The surface this nanobody covered on its target, a DUF982 domain-containing protein from Mesorhizobium, was mostly helical, with a hydrophobic stretch, several glutamates and a short polar loop. All structures and outcomes here were computed, so better and worse refer to predictions rather than measured affinities.

Target: MAKRTWFYPEVRLLLGRERINVNSLEQAAQILMSDDWPLHDRTCEHAAEMLVKALLGDVDVVEARRAFEAAAKEARILVR

Starting nanobody: QVQLQESGGGLVQAGGSLRLSCTASGRTELGLKMGWFRQAPGKEREFVATVIWVNGRTDYADSVKGRFTISRDNAKNTVYLQMNSLKPEDTAVYYCAAATTLDDNSPENFDYWGQGTQVTVSS

A model of the two together, with the target as the first chain:
């Protein structure tokens, strides 16, 4: 309940032509699961699973962030 | 917590069609996989169909393949079950369910359940 769900540094995305800064597990899950995410295959299933596990407190927020960042990189939308 | 609300059940003649809807609310980000189960009187709850939210990947029970189609509307947090070529054997209470894992489609792997909607197929 009082578990931290935010992370720093933020994960920065270029989604279409829009720059989006993601700094929470909830935001990450919502974006990853949205129709706007460009790569809807098995590569994002791991990231979604890690985000949900972290939201439930079963995985460290840092590990979920890492999985989300990797999915963004694979989808070629990760920006520095 | 995820709350699930089914709708669309009813009475239909064999060979007919129905479309069930399930709308999720609450902490919907926890719903990694959503789907439908059904339970006829005196029988155990059985898997019908699932969809993985993140990529739309689906799975179906053999008994409904080719007749039923599961789909999702991301903007509405809603899952649909299109049931065509209905048979009396499809008569059951249909339950919407959501899972926080990608394990197999056994009922024990689903964490959230709707109240159920009755589907009755007359001969």
């Amino acid at each position: 309940m009082a578990k931290r769900t935010w992370f720093y540094p933020e994960v920065r995305l270029l989604l279409g032509r829009e720059r989006i800064n993601v700094n929470s597990l909830e935001q990450a899950a919502q974006i990853l699961m949205s129709d706007d995410w460009p790569l809807h295959d098995r590569t994002c299933e791991h990231a979604a699973e890690m985000l949900v596990k972290a939201l439930l407190g079963d995985v460290d927020v840092v590990e979920a962030r890492r999985a989300f960042e990797a999915a963004a990189k694979e989808a070629r939308i990760l920006v520095r | 917590q995820v709350q699930l609300q089914e709708s669309g059940g009813g009475l239909v003649q064999a060979g007919g069609s129905l479309r069930l809807s399930c709308t999720a609310s609450g902490r919907t980000e926890l719903g990694l996989k959503m789907g439908w189960f059904r339970q006829a009187p005196g029988k155990e709850r059985e898997f019908v169909a699932t969809v993985i939210w993140v990529n739309g990947r689906t799975d179906y029970a053999d008994s409904v393949k080719g007749r039923f189609t599961i789909s999702r509307d991301n903007a509405k947090n809603t899952v649909y079950l299109q049931m065509n070529s209905l048979k009396p054997e499809d008569t059951a209470v249909y339950y919407c369910a959501a899972a926080t894992t990608l394990d197999d489609n056994s009922p024990e792997n689903f964490d959230y359940w709707g109240q159920g909607t009755q589907v009755t197929v007359s001969s």

Numbering is sequential along each chain and follows no antibody scheme. Initially, CDR1 laid L30 against target L55 and L56, and its own L32 against target A48, E49 and V52. In CDR2, W53 rested on target M33, while I52, V54, N55 and R57 gathered around target E45. CDR3 placed T100 on target L56 and L102 on E45. Each mutant was made from the best design so far, called the parent.

### Mutant 1: V54F/L102K

Following V54F/L102K, the complex was predicted to be less stable. Binder V54 had nestled among target L32, M33, C44, E45 and A48, with a backbone hydrogen bond to H40. Phenylalanine kept only E45, suggesting that the ring did not fit the niche. Binder K102 formed salt bridges with target E45 and E49, but N55 lost its hydrogen bond to E45.

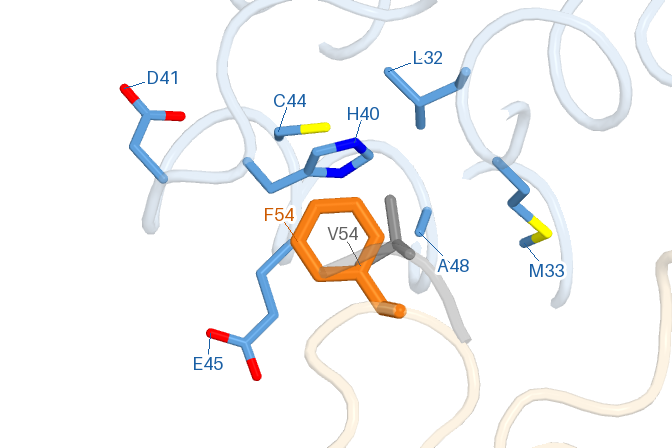
V54F among target L32, M33, H40, C44, E45 and A48, with the old side chain gray, the new one orange and target residues blue. The close-ups each come from a single predicted structure, whose polar contacts are dashed; some don't hold up in repeat predictions, and the text doesn't count them.

### Mutant 2: E29D/L30F/R57P

With E29D/L30F/R57P, predicted binding came out far weaker than for the parent. The nanobody could not be placed reliably, leaving no new contacts to interpret. Losing the salt bridge from binder R57 to target E45 may have hurt, as may swapping binder L30 for a ring beside target L55 and L56.

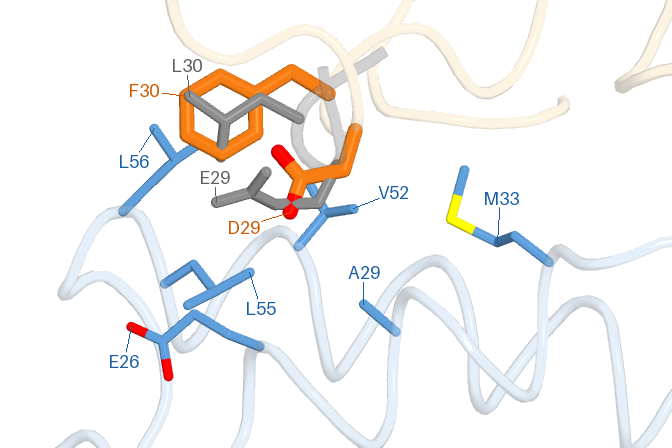
E29D and L30F with target E26, A29, M33, V52, L55 and L56.

### Mutant 3: L32F/I52H/R57Y

The bottom line on L32F/I52H/R57Y was much poorer predicted binding. No dependable binding mode emerged. Binder L32 had lain against the helix at target A48, E49 and V52, where phenylalanine may have been too bulky. The other mutations both altered partners of target E45, so the cause could not be isolated.

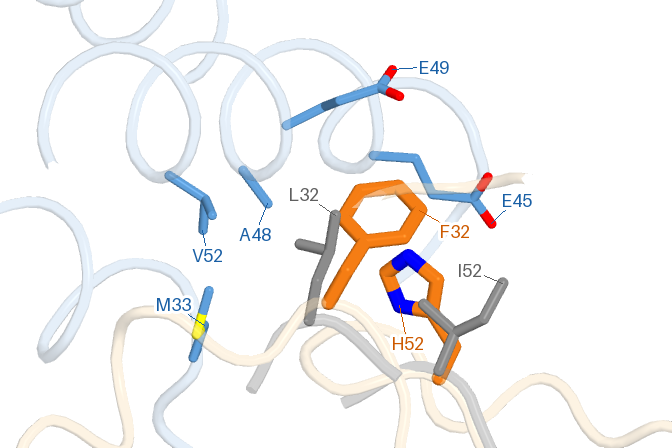
L32F and I52H overlaid on the parent's pose, near target E45, A48, E49 and V52.

### Mutant 4: L32R/R57I/L102F

After L32R/R57I/L102F, the modelled complex was far less stable. Its geometry was uncertain too. Arginine at binder position 32 might have paired with target E49, but it also brought charge toward nonpolar A48 and V52. Meanwhile, R57I removed a positive partner of target E45, and L102F enlarged another of its neighbors.

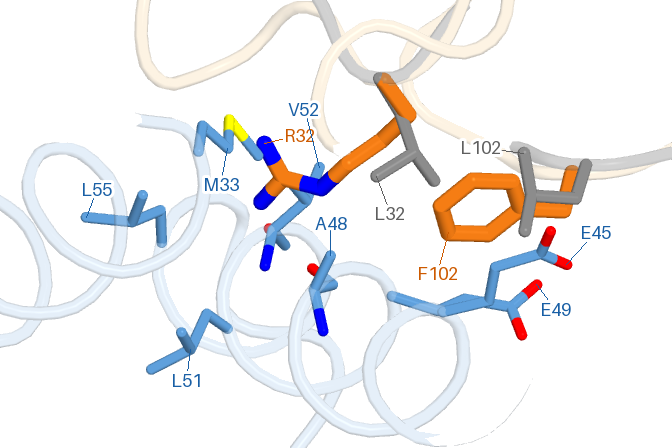
L32R and L102F superimposed on the parent's pose, with target E45, A48, E49 and V52.

### Mutant 5: R27Y/E29F/R57D

With R27Y/E29F/R57D, computed binding fell far below the parent's. Binder R27 and E29 had only grazed the target, whereas R57 had paired with target E45. An aspartate facing that glutamate was a plausible liability, though there was no trustworthy structure to confirm it.

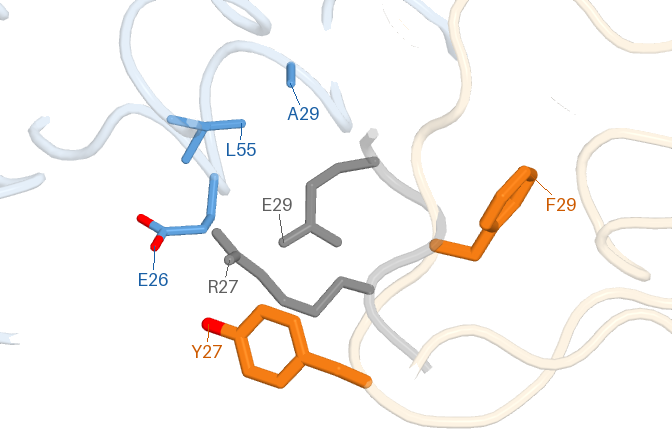
E29F and R27Y laid onto the parent's pose, beside target E26, A29 and L55.

### Mutant 6: E29F/T100L

The upshot of E29F/T100L was poorer predicted binding. Binder F29 settled against target A29 and M33, which the glutamate had only brushed. However, L100 gave up threonine's contact with target L56, and binder L30 came away from L55 and L56. The new hydrophobic packing apparently failed to repay what was lost nearby.

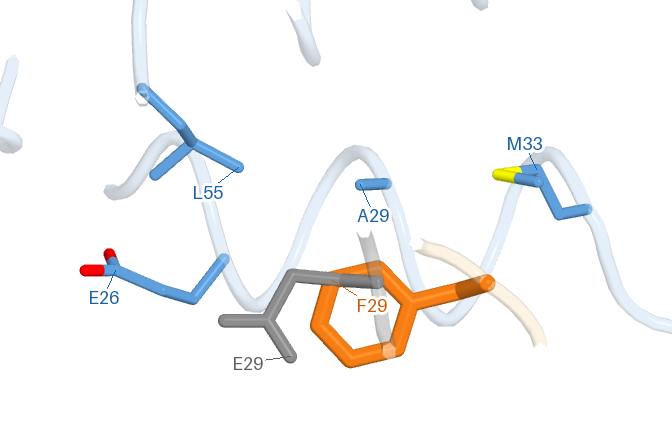
E29F with target E26, A29, M33 and L55.

### Mutant 7: L30Y/I52L/T100V

Following L30Y/I52L/T100V, the complex was expected to be less stable. Binder L52 still met target E45, and V100 still met L56. Binder Y30 retained target L55 but lost L56, and V54 slipped off target C44. With no contacts gained, the thinner packing may explain the decline.

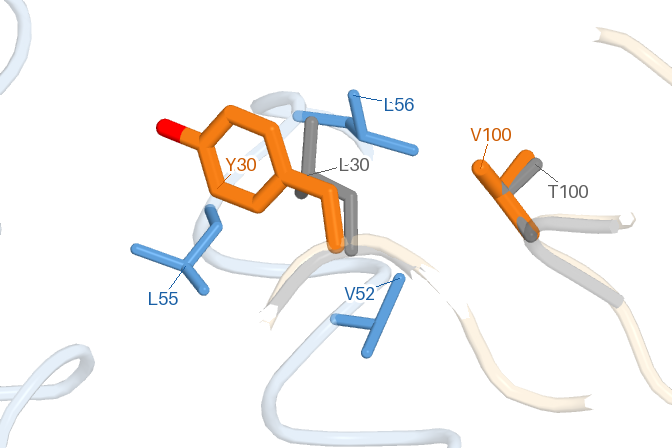
L30Y and T100V beside target V52, L55 and L56.

### Mutant 8: L30I/V54H

With L30I/V54H, modelled binding was weaker than the parent's. Binder I30 traded target L56 for V52. H54 preserved the backbone hydrogen bond to target H40 but lost target L32 and C44, and binder N55 no longer hydrogen-bonded to E45. A polar ring probably suited this niche less well than valine.

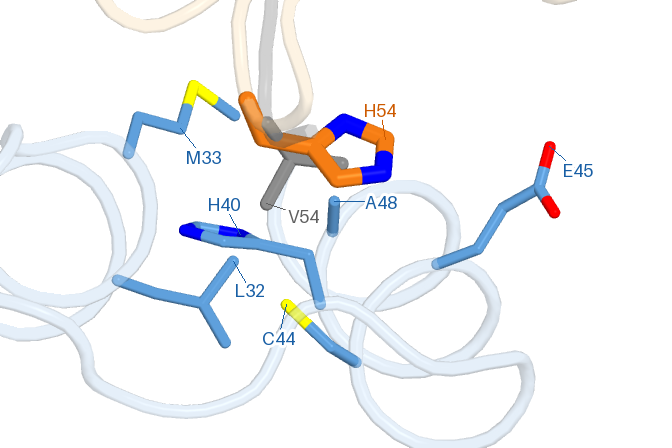
V54H among target L32, M33, H40, C44, E45 and A48.

### Mutant 9: V54H/R57Q/L102Y

For V54H/R57Q/L102Y, the prediction was poorer binding. Binder H54 held only target H40 and E45, leaving valine's hydrophobic partners, and neutral Q57 made no lasting contact in place of the salt bridge. Y102 reached target E49 as well as E45, but this and other added packing seemingly could not offset the CDR2 losses.

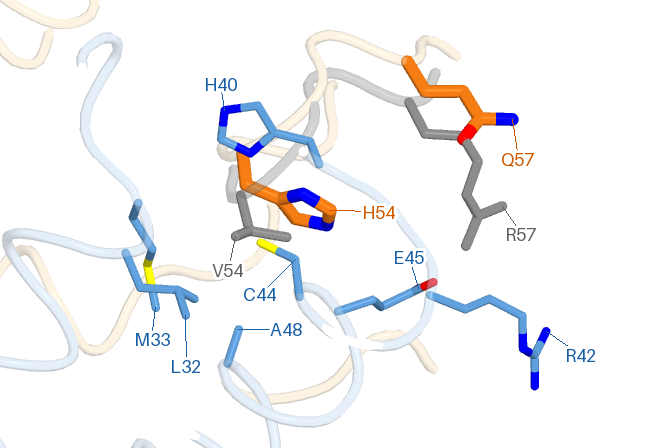
V54H and R57Q with target M33, H40, R42, C44 and E45.

### Mutant 10: T100L/D103Y

After T100L/D103Y, the computed complex was much less stable. Binder T100 had leaned on target L56, while D103 had no persistent partner. The mutant found no convincing placement, so contacts did not explain the size of the drop. The starting design remained the parent.

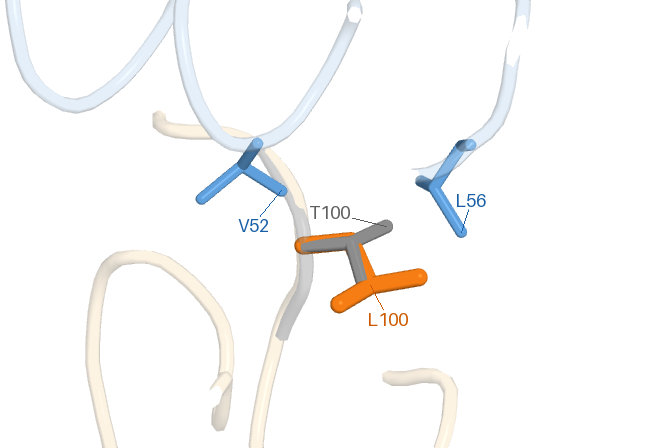
T100L overlaid on the parent's pose, next to target V52 and L56.

### Mutant 11: G31I/I52R

With G31I/I52R, predicted binding came out stronger than for the parent. Binder I52 had merely rested against target E45, whereas arginine formed a salt bridge with it. I31 just skimmed target M33, and binder V54 gained packing against target H40 while losing it against L32, E45 and A48. Charge pairing was the likelier benefit, although neither mutation was tested alone. Both were carried forward.

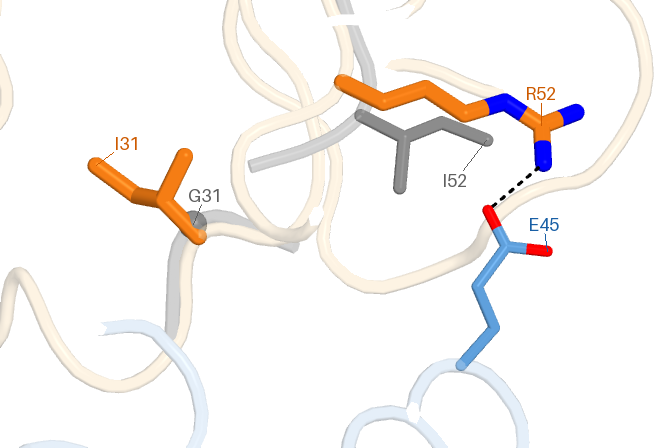
I52R and G31I with target E45.

### Mutant 12: E29Y/K33R/T100N

The bottom line on E29Y/K33R/T100N was improved predicted binding. Binder E29 had hovered near target E26, a like charge, while tyrosine lay against E26, Q30 and L55. A ring with a polar tip plausibly suited that mixed surface. Binder N100 kept the contact with target L56, and R33, like the lysine before it, had no regular partner. All three mutations passed into the new parent.

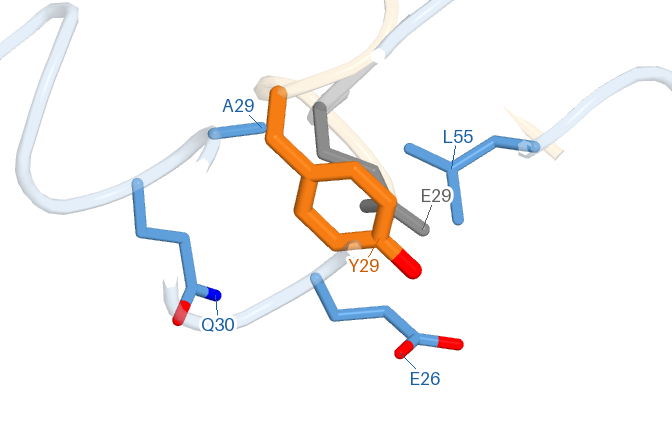
E29Y beside target E26, A29, Q30 and L55.

### Mutant 13: Y29N/V54I

Following Y29N/V54I, the complex was predicted to lose stability. The short asparagine made only glancing contacts where binder Y29 had covered target E26, Q30 and L55. Binder I54 left E45 but added target L32, M33 and a backbone hydrogen bond to H40, and the L102 backbone bonded to target E49. Given those gains, the missing tyrosine was the more likely cause.

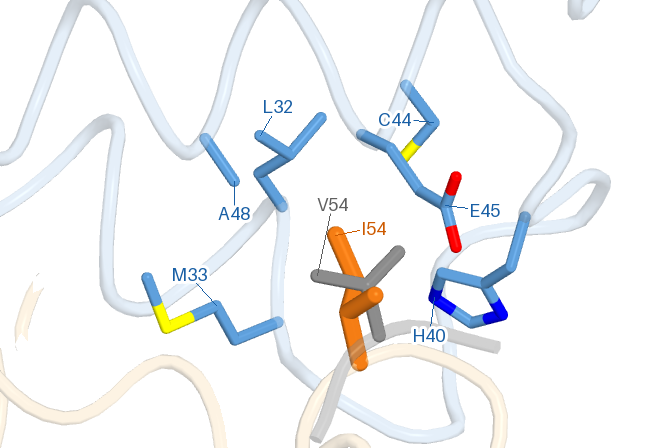
V54I among target L32, M33, H40, C44, E45 and A48.

### Mutant 14: R27M/V54F

With R27M/V54F, binding was computed to be far weaker than the parent's. Binder M27 lost arginine's faint touch on target L55, while F54 kept target H40, C44 and E45 and added M33 and A48. These contacts did not explain so large a fall, though fitting the ring may have strained the interface.

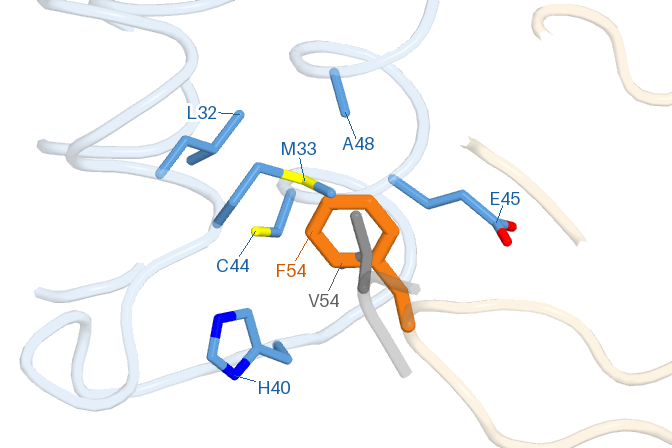
V54F with target M33, H40, C44, E45 and A48.

### Mutant 15: V54N/N100L/L102A

The net result of V54N/N100L/L102A was much poorer predicted binding. No reliable arrangement was found. In the parent's geometry, V54N would have put an amide beside target C44, N100L would have changed the partner of target L56, and L102A would have shortened the side chain covering E45 and E49. Any of these could have contributed.

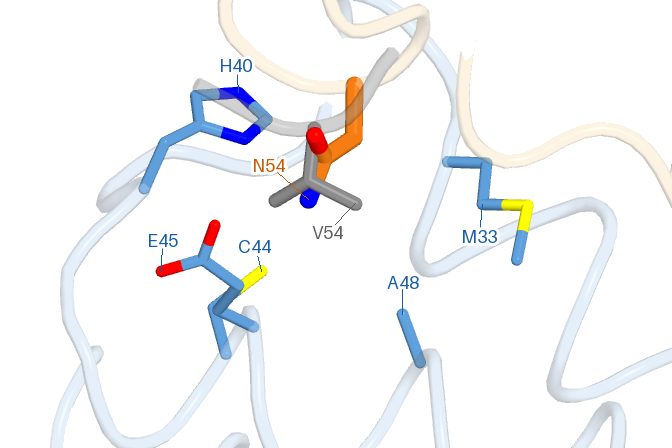
V54N superimposed on the parent's pose, near target M33, H40, C44, E45 and A48.

### Mutant 16: Y29I/W53I/N100Y

After Y29I/W53I/N100Y, the modelled complex was less stable. Binder I29 touched target A29 and Q30 but missed E26 and L55, and I53 lost tryptophan's hold on target M33. Binder Y100 stayed on L56, while V54 exchanged target C44 for M33. The isoleucines probably lacked the reach of the aromatics they replaced.

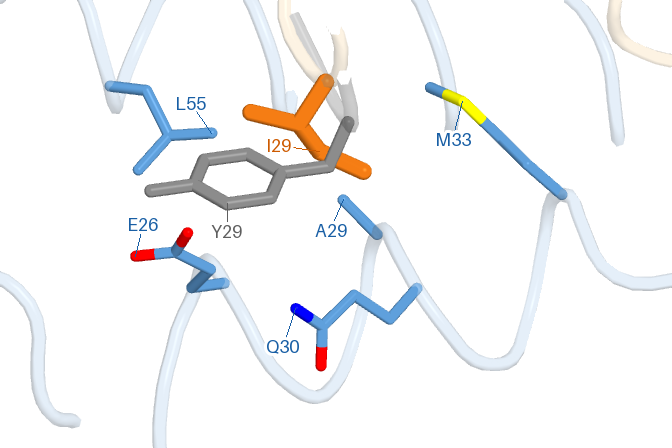
Y29I with target E26, A29, Q30, M33 and L55.

### Mutant 17: I31V/R52E

With I31V/R52E, expected binding was weaker than for the parent. Binder V31 brushed target M33 much as isoleucine had. At binder position 52, however, the salt bridge gave way to a carboxylate close to target E45. Repulsion was the simplest reading, consistent with the earlier gain when arginine arrived.

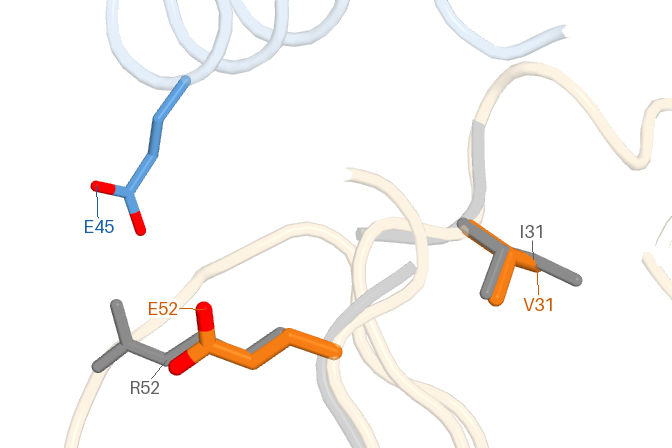
R52E and I31V with target E45.

### Mutant 18: N55R/D103E/D104G

For N55R/D103E/D104G, the prediction was improved binding. Binder N55 had hydrogen-bonded to target E45, whereas the longer arginine stretched along D41, R42 and E45. Wider coverage among acidic residues may have outweighed the nearby positive charge of target R42. Binder positions 103 and 104 made no sustained contact before or after, but could have affected CDR3's shape. This mutant became the parent.

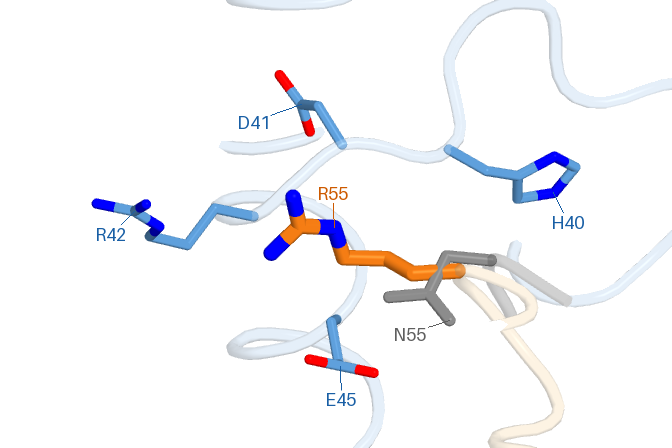
N55R beside target H40, D41, R42 and E45.

### Mutant 19: Y29L/I31V/L32Y

Following Y29L/I31V/L32Y, the complex was predicted to be far less stable. The nanobody had no well-defined position on the target. Y29L removed the ring spanning target E26, A29, Q30 and L55, while L32Y added bulk where leucine had fitted against A48, E49 and V52. Crowding there would agree with the other large replacements at binder position 32.

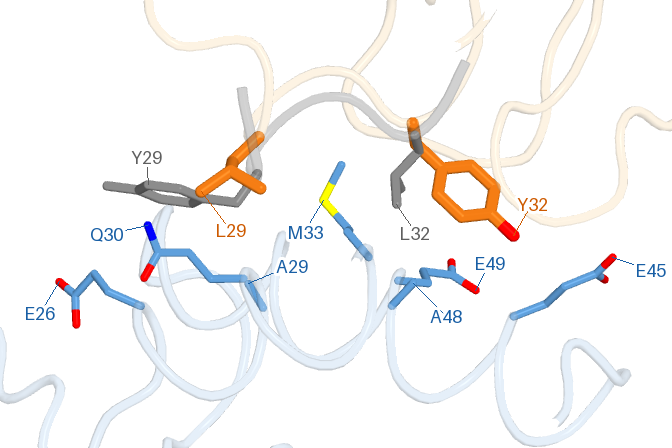
Y29L and L32Y with target E26, A29, Q30, A48 and E49.

### The final design

Mutant 18 was the best overall, with far better predicted binding than the start and a confidently modelled interface. It carried E29Y/G31I/K33R/I52R/N55R/T100N/D103E/D104G.

Final sequence: QVQLQESGGGLVQAGGSLRLSCTASGRTYLILRMGWFRQAPGKEREFVATVRWVRGRTDYADSVKGRFTISRDNAKNTVYLQMNSLKPEDTAVYYCAAANTLEGNSPENFDYWGQGTQVTVSS

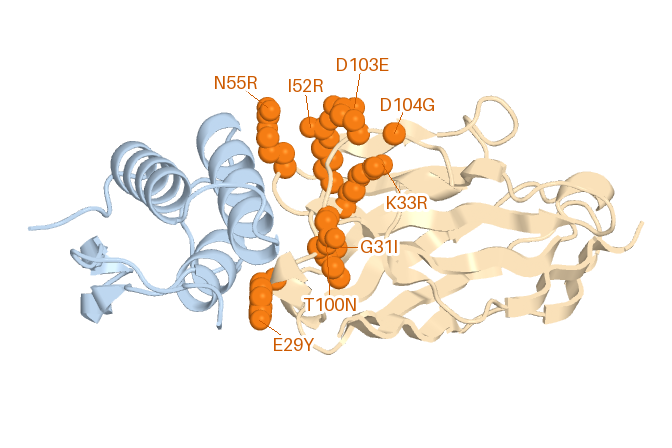
The whole final complex, with the target pale blue, the binder pale orange and side chains that differ from the start as orange spheres.

### What this target wanted

The predictions favored positive charge around target E45, with binder R52 forming a salt bridge and R55 extending toward target D41. They favored aliphatic residues for close packing: a compact V54 against target H40, C44 and E45, binder L32 against A48, E49 and V52, L30 against target L55, and L102 across E45 and E49. Tyrosine did best at binder position 29, spanning target E26, A29, Q30 and L55, and a small polar residue was preferred at position 100, beside target L56.

The predictions disfavored bulky residues at binder position 32, rings at 30 or 54, acidic residues facing target E45, and more hydrophobic replacements at 100. Every mutant that gave up binder R57 also fared worse, although all were made before R52 was present. Since mutations always came in groups, these preferences are inferences from recurring patterns.